Scientist: The target is a Bacillales branched-chain amino acid aminotransferase: MLKEKITHLIDTNEPLFSIEKAYAVNQGLMNENNEVGNKEWEFPVIERCLKETEEVIIEEQDSFMNQPISYFAKNADEFLYIESNAFETIGVDGIAFETDDVFQTSTVLFGLKVQKKWGPFLKGYFEENVGAKTFSAMFSDKDGLWDVNIPLDHLDGFQSEMPIKDAMDLAYQFIFKLLEAIEAAN

The starting nanobody is: EVQLVESGGGLVQAGGSLRLFCAASGFTFTSSSIAWLRQAPGKRREWVALINEDDDLAYAKSVKDRFTISRDNAKNTVSLQMNSLKPEDTAIYFCAKKQFRKFSNTWSWGQGTQVTVSS

Modelled complex:
């Protein structure tokens, strides 16, 4: 659960993202006098891959995250695969970005560690917050997680020229809010 | 292996009608997202019509109300009925299937069928 993960980060004196601090204060896990540090992104894995083969073209440096997300509109035969230590908090194995070859929409893809029984809730949440018939969420029995596909173009605050890092922030915040909603409905 | 074979193309006069067919194999047809695309000489390939995995339909503005996509799950075919054809509809028409994967999606498509609309 999200509460347990955030509590652990506080107890180990780890820095938090702004959305995590707001959650912690709202849940009574932290007070306004607590000077928890500001978390910054760390990306131990940034891989540009070919869509056709899924083979890694190159492992990029952190500076690639400053490229506009529209890079993939001009390079639609590629996708970007990312791992971060922050993904443990939101129960995500990895996050990928691409542009759909046909519709030219910016898309985020991730594996979400949420029990299969939450399927109707997930789909209802995505319909309300992203748009009916614009997303995909399919449970993988093999991996025990949801393969989720969200059009970034439909998220509030998305801009096609924004840095990839900002698109990552947007995706992280979206998933965090989803997990908050799941926790509240439990 | 995914296979998509288009047919039904040909020469037709402006204002006429034509029906294209896409024979599909090598995947679960009833739960698939299938699109028609076209490519005119010297232009990028553009989508024309979509029937998604929930059987919802979408059309490009340029063909809306003139083209109709439909699916026959018993025959594993998707068709595109094209009415009120215009010379600017001249193109190679492709049938494509969206392939969902964990960290990337791709489209598989056939070799296309030529549609030529004469004035």
């Amino acid at each position: 659960m999200l509460k347990e993960k955030i509590t652990h980060l506080i107890d180990t004196n780890e820095p938090l993202f702004s959305i995590e601090k707001a959650y912690a204060v709202n849940q009574g896990l932290m007070n306004e006098n607590n000077e928890v540090g500001n978390k910054e992104w760390e990306f131990p894995v940034i891989e540009r891959c070919l869509k056709e083969t899924e083979e890694v073209i190159i492992e990029e440096q952190d500076s690639f995250m400053n490229q506009p997300i529209s890079y993939f509109a001009k390079n639609a035969d590629e996708f970007l695969y990312i791992e971060s230590n922050a993904f443990e908090t939101i129960g995500v194995d990895g996050i990928a970005f691409e542009t759909d070859d046909v519709f030219q929409t910016s898309t985020v893809l991730f594996g979400l560690k949420v029990q299969k029984k939450w399927g109707p809730f997930l789909k209802g949440y995505f319909e309300e917050n992203v748009g009916a018939k614009t997303f995909s969420a399919m449970f993988s029995d093999k991996d025990g997680l949801w393969d989720v596909n969200i059009p970034l173009d439909h998220l509030d605050g998305f801009q096609s020229e924004m840095p990839i890092k900002d698109a990552m922030d947007l995706a992280y915040q979206f998933i965090f809010k989803l997990l908050e909603a799941i926790e509240a409905a439990n | 292996e995914v296979q998509l074979v288009e047919s039904g193309g040909g020469l037709v006069q402006a204002g006429g009608s034509l029906r294209l067919f896409c024979a599909a194999s090598g995947f679960t047809f009833t739960s698939s997202s299938i699109a028609w695309l076209r490519q005119a000489p010297g232009k990028r390939r553009e989508w024309v019509a979509l029937i998604n995995e929930d059987d919802d339909l979408a059309y490009a503005k340029s063909v809306k109300d003139r083209f109709t996509i439909s699916r026959d799950n018993a025959k594993n075919t998707v068709s595109l009925q094209m009415n009120s054809l215009k010379p600017e509809d001249t193109a190679i028409y492709f049938c494509a299937k969206k392939q969902f994967r964990k960290f990337s999606n791709t489209w598989s498509w056939g070799q296309g069928t030529q549609v030529t609309v004469s004035s």

Where does it sit?

Colleague: Mainly through CDR3, it covers target strands bearing F79, Y81, E98 and S136, and loops around target K51 and V102. Numbering runs sequentially along each chain, without an antibody scheme. Every structure and outcome here is computed rather than measured.

Scientist: Take F100R/W107Y in CDR3. Our F100 lies against target S136 and M138; our W107 hydrogen-bonds to target D100 and touches target V102 and F103. Does the modelled complex tighten or loosen?

Colleague: Neither appreciably, so the start remains the parent, the design we build on. Tyrosine keeps the bond to target D100 and arginine bonds to target S136, but salt bridges lost elsewhere may offset any gain.

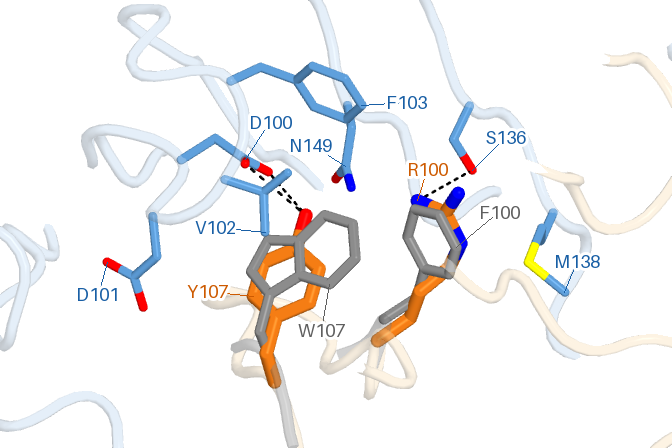
F100R/W107Y near target D100 and S136, with old side chains gray, new ones orange and target residues blue. These views use one predicted model apiece and draw its polar contacts as dashes; the text follows the consensus of the predictions, so the two can differ.

Scientist: Is F100Q alone, replacing that ring against target S136 and M138, predicted to bind worse?

Colleague: No, better, and it becomes the parent. Glutamine hydrogen-bonds to target S136, suggesting that a neutral amide suits this partly polar patch.

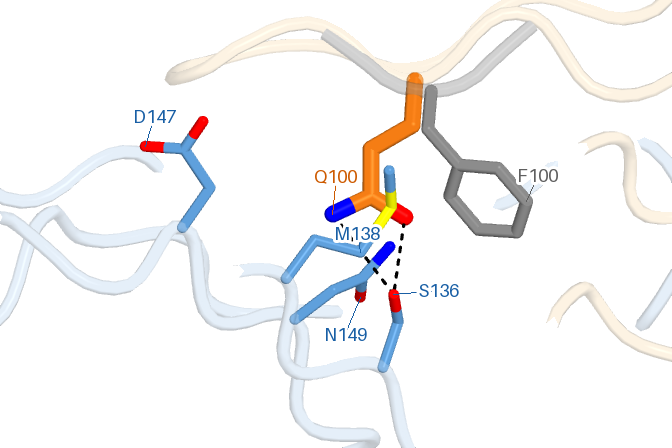
F100Q near target S136 and M138.

Scientist: Q100R/S104A replaces that glutamine and our serine against target F79. Does it compromise predicted binding?

Colleague: Yes, severely. Arginine bonds to target S136 and the D147 backbone, and alanine still meets target F79. Our D54 loses its salt bridge to target K123, but the contacts hardly explain so large a drop.

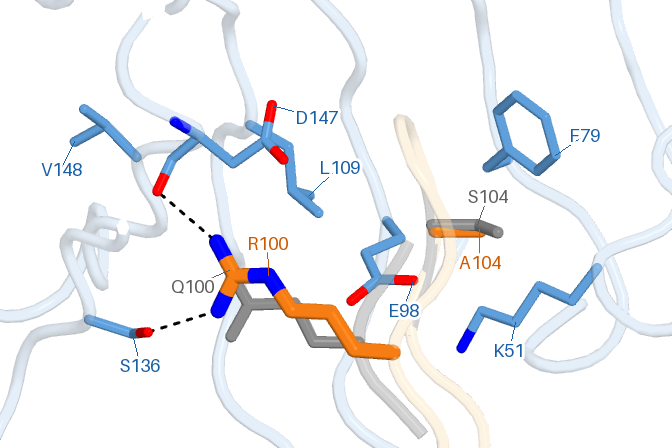
Q100R/S104A near target F79, S136 and D147.

Scientist: Q100S/F103V changes the same glutamine and our F103, which rests on target Y81, G94 and A96. Is the modelled complex tighter or looser?

Colleague: Much looser. Serine finds no lasting partner, and valine meets target F79 and Y81 instead. Both may be too short.

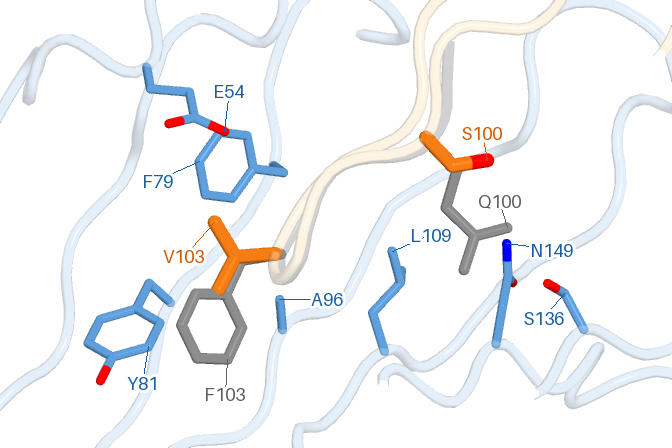
Q100S/F103V near target F79, Y81 and S136.

Scientist: In CDR2, our L50 touches the target's F103. Is L50K expected to bind worse?

Colleague: Yes, far worse. Lysine keeps that contact and bonds to the target K133 backbone, but the bridge to target K123 disappears. Burying charge beside a hydrophobic ring is probably costly.

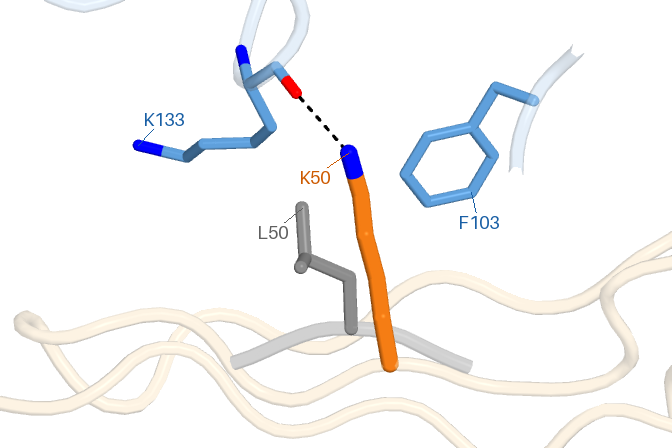
L50K near target F103 and K133.

Scientist: Our K98 only grazes target D100, S136 and N149. Does K98L/F103V, again removing the ring from target Y81, compromise predicted binding?

Colleague: Yes, it does. Leucine skims target S136, and valine misses target G94 and A96. The missing ring is a likely cause, though neither mutation is isolated.

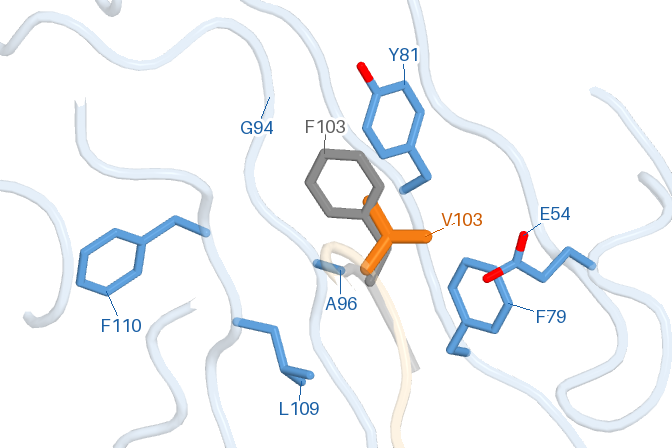
F103V near target Y81, G94 and A96.

Scientist: Our N105 hydrogen-bonds to target E98, while our S104 meets target F79 and our W107 bonds to target D100. Does S104N/N105D/W107Y tighten or loosen the modelled complex?

Colleague: It loosens it. Despite new hydrogen bonds to target K51 and N149, aspartate sits near the acidic target E98 and D100, which probably repel it.

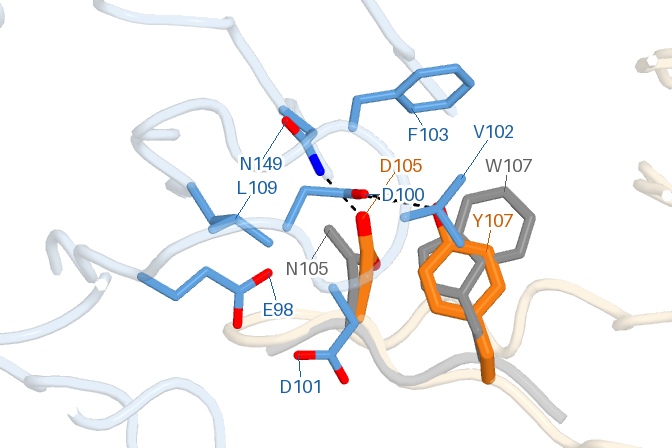
N105D/W107Y near target E98, D100 and N149.

Scientist: In CDR2, our L50 meets target F103, while our D56 touches target K133 and our L57 brushes it. Is L50V/D56Q/L57P predicted to bind worse?

Colleague: No, about equally, so the parent stays. Valine and glutamine keep those contacts, and proline gives up only a marginal one, which may explain the tolerance.

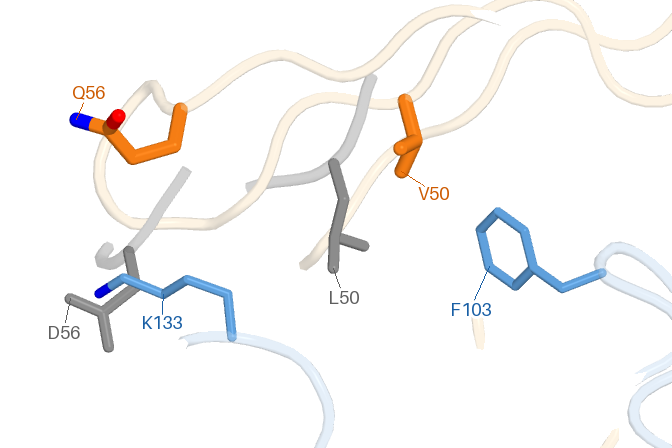
L50V/D56Q near target F103 and K133.

Scientist: Does N105R, replacing our asparagine bonded to target E98, compromise predicted binding?

Colleague: Yes, badly. No reliable bound arrangement emerges, so there are no contacts to interpret. Arginine's charge should suit the nearby acids, but it may be too bulky.

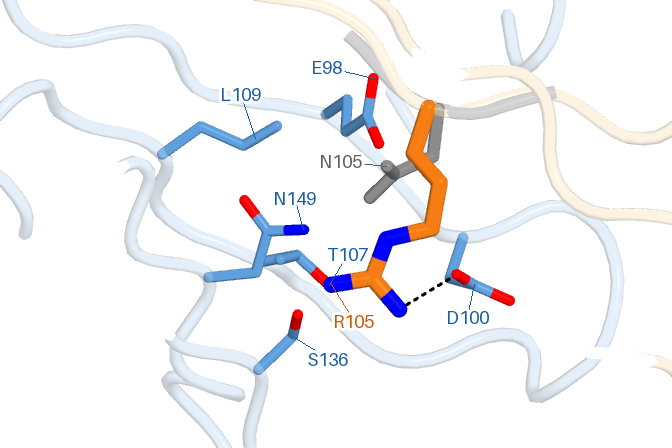
N105R near target E98 and D100.

Scientist: Our K102 forms a salt bridge with target D93 and touches target D147, next to our ring on target Y81. Does K102F/F103V tighten or loosen the modelled complex?

Colleague: It loosens it greatly. The new phenylalanine only brushes target E54 and D147, and valine again meets target F79 and Y81. Losing both the charge pair and the original ring probably unsettles the loop.

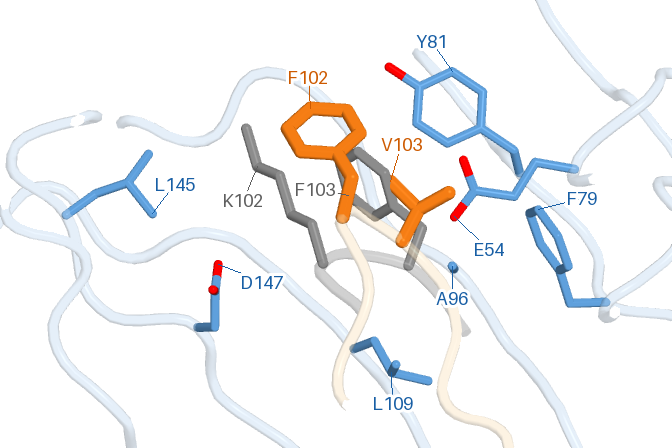
K102F/F103V near target Y81 and D147.

Scientist: Is S104Y, enlarging our serine against target F79, expected to bind worse?

Colleague: No, about equally, and the parent stays. Tyrosine fits, adding hydrogen bonds to target E54 and the K51 backbone. Our R101 loses its bonds to the target backbone, however, so the changes may cancel.

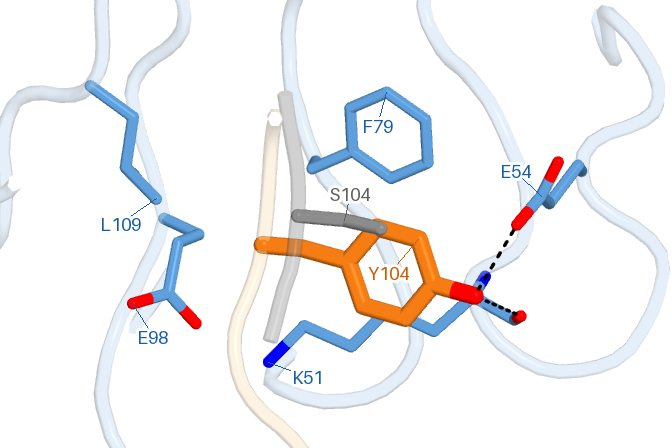
S104Y near target K51, E54 and F79.

Scientist: F103P/S104R replaces our residues against target Y81 and F79. Does it compromise predicted binding?

Colleague: Yes, severely, and the nanobody cannot be placed with confidence. Proline may distort the loop while removing its aromatic contact, though arginine could contribute.

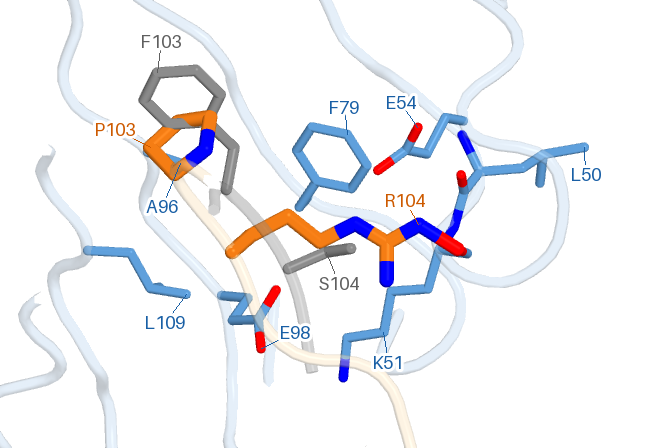
F103P/S104R near target F79, A96 and E98.

Scientist: F103R/W107L replaces our ring on target Y81 and our tryptophan bonded to target D100. Tighter or looser in the model?

Colleague: Far looser. Arginine lies along target F79 and Y81, missing G94 and A96. Leucine touches target D101 and V102, but its side chain cannot hydrogen-bond. Either loss could matter.

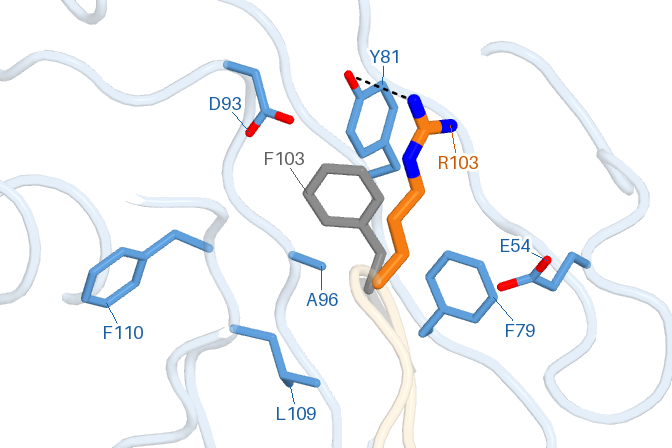
F103R near target F79, Y81 and A96.

Scientist: L50I/K102F/F103H alters our contacts with target F103, D93 and Y81, respectively. Is it predicted to bind worse?

Colleague: Yes, much worse, with no trustworthy placement. Removing lysine's charge and making the neighboring ring more polar are plausible causes, but cannot be separated.

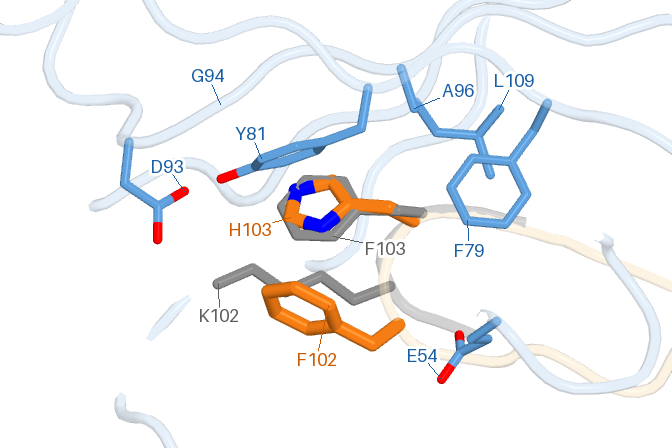
K102F/F103H near target Y81 and D93.

Scientist: D54I/K98D/F103I replaces our bridge to target K123, our lysine grazing target D100, and our ring on target Y81. Does predicted binding suffer?

Colleague: Yes, greatly. Our I54 touches target K123, E127 and F135 without pairing charges, and our D98 makes only faint contact. Our I103, like valine, misses target G94 and A96, hinting that hydrophobicity alone is insufficient there.

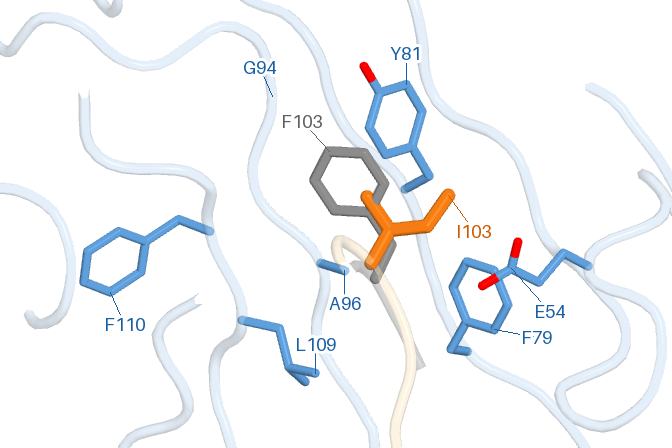
F103I near target Y81, G94 and A96.

Scientist: Our Q99 has no stable target partner, and our N105 bonds to target E98. Does Q99N/N105S tighten or loosen the modelled complex?

Colleague: It tightens it, and this becomes the parent. Serine keeps the bonding to target E98, our N99 remains unengaged, and our Q100 switches its hydrogen bond from target S136 to N149. A smaller polar residue may seat the loop better, though either mutation could be responsible.

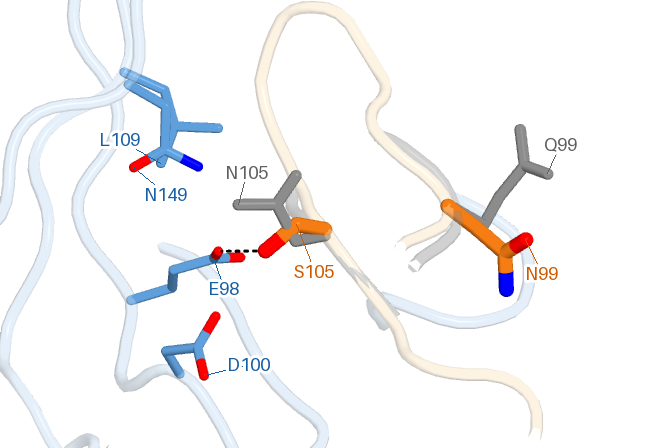
Q99N/N105S near target E98 and N149.

Scientist: Our CDR1 residues T30 and S31 make no lasting contact, while our L50 now touches target F103, K133 and T134. Is T30E/S31G/L50F expected to bind worse?

Colleague: No, better, so it is carried forward. Phenylalanine rests against target F103 and T134, glycine grazes target M138, and glutamate has no steady partner. Our E53 gains a hydrogen bond to the target A137 backbone. Aromatic packing or a shift of the loops may help, but the credit cannot be divided.

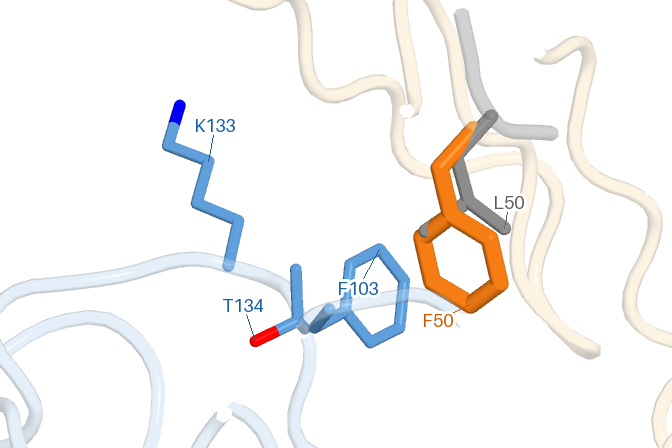
L50F near target F103, K133 and T134.

Scientist: Which design comes out best overall?

Colleague: The one carrying T30E/S31G/L50F/Q99N/F100Q/N105S: EVQLVESGGGLVQAGGSLRLFCAASGFTFEGSSIAWLRQAPGKRREWVAFINEDDDLAYAKSVKDRFTISRDNAKNTVSLQMNSLKPEDTAIYFCAKKNQRKFSSTWSWGQGTQVTVSS

It is predicted to bind far better than the start, with a confidently modelled interface.

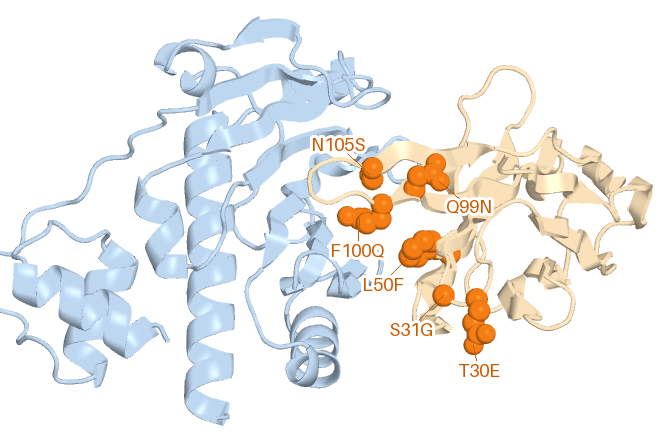
The whole final complex, with the target pale blue, the binder pale orange and side chains that differ from the start as orange spheres.

Scientist: So what does this target want from a binder?

Colleague: The predictions favor a CDR3 with phenylalanine at 103 against target Y81, G94 and A96. Every design replacing it fares worse, though always alongside other mutations. Around it, they favor lysine at 102 pairing with target D93, and a hydrogen-bonding aromatic at 107 for target D100. Neutral polar residues suit binder positions 100 and 105: glutamine near target S136 and N149, and serine or asparagine at target E98.

Binder position 50 appears to want a hydrophobic side chain against target F103, while our framework L37, W47 and W109 cover target V102. Our position 104 accepts serine or tyrosine. In the binder, the predictions argue against lysine at 50, arginine and probably aspartate at 105, and giving up the ring at 103.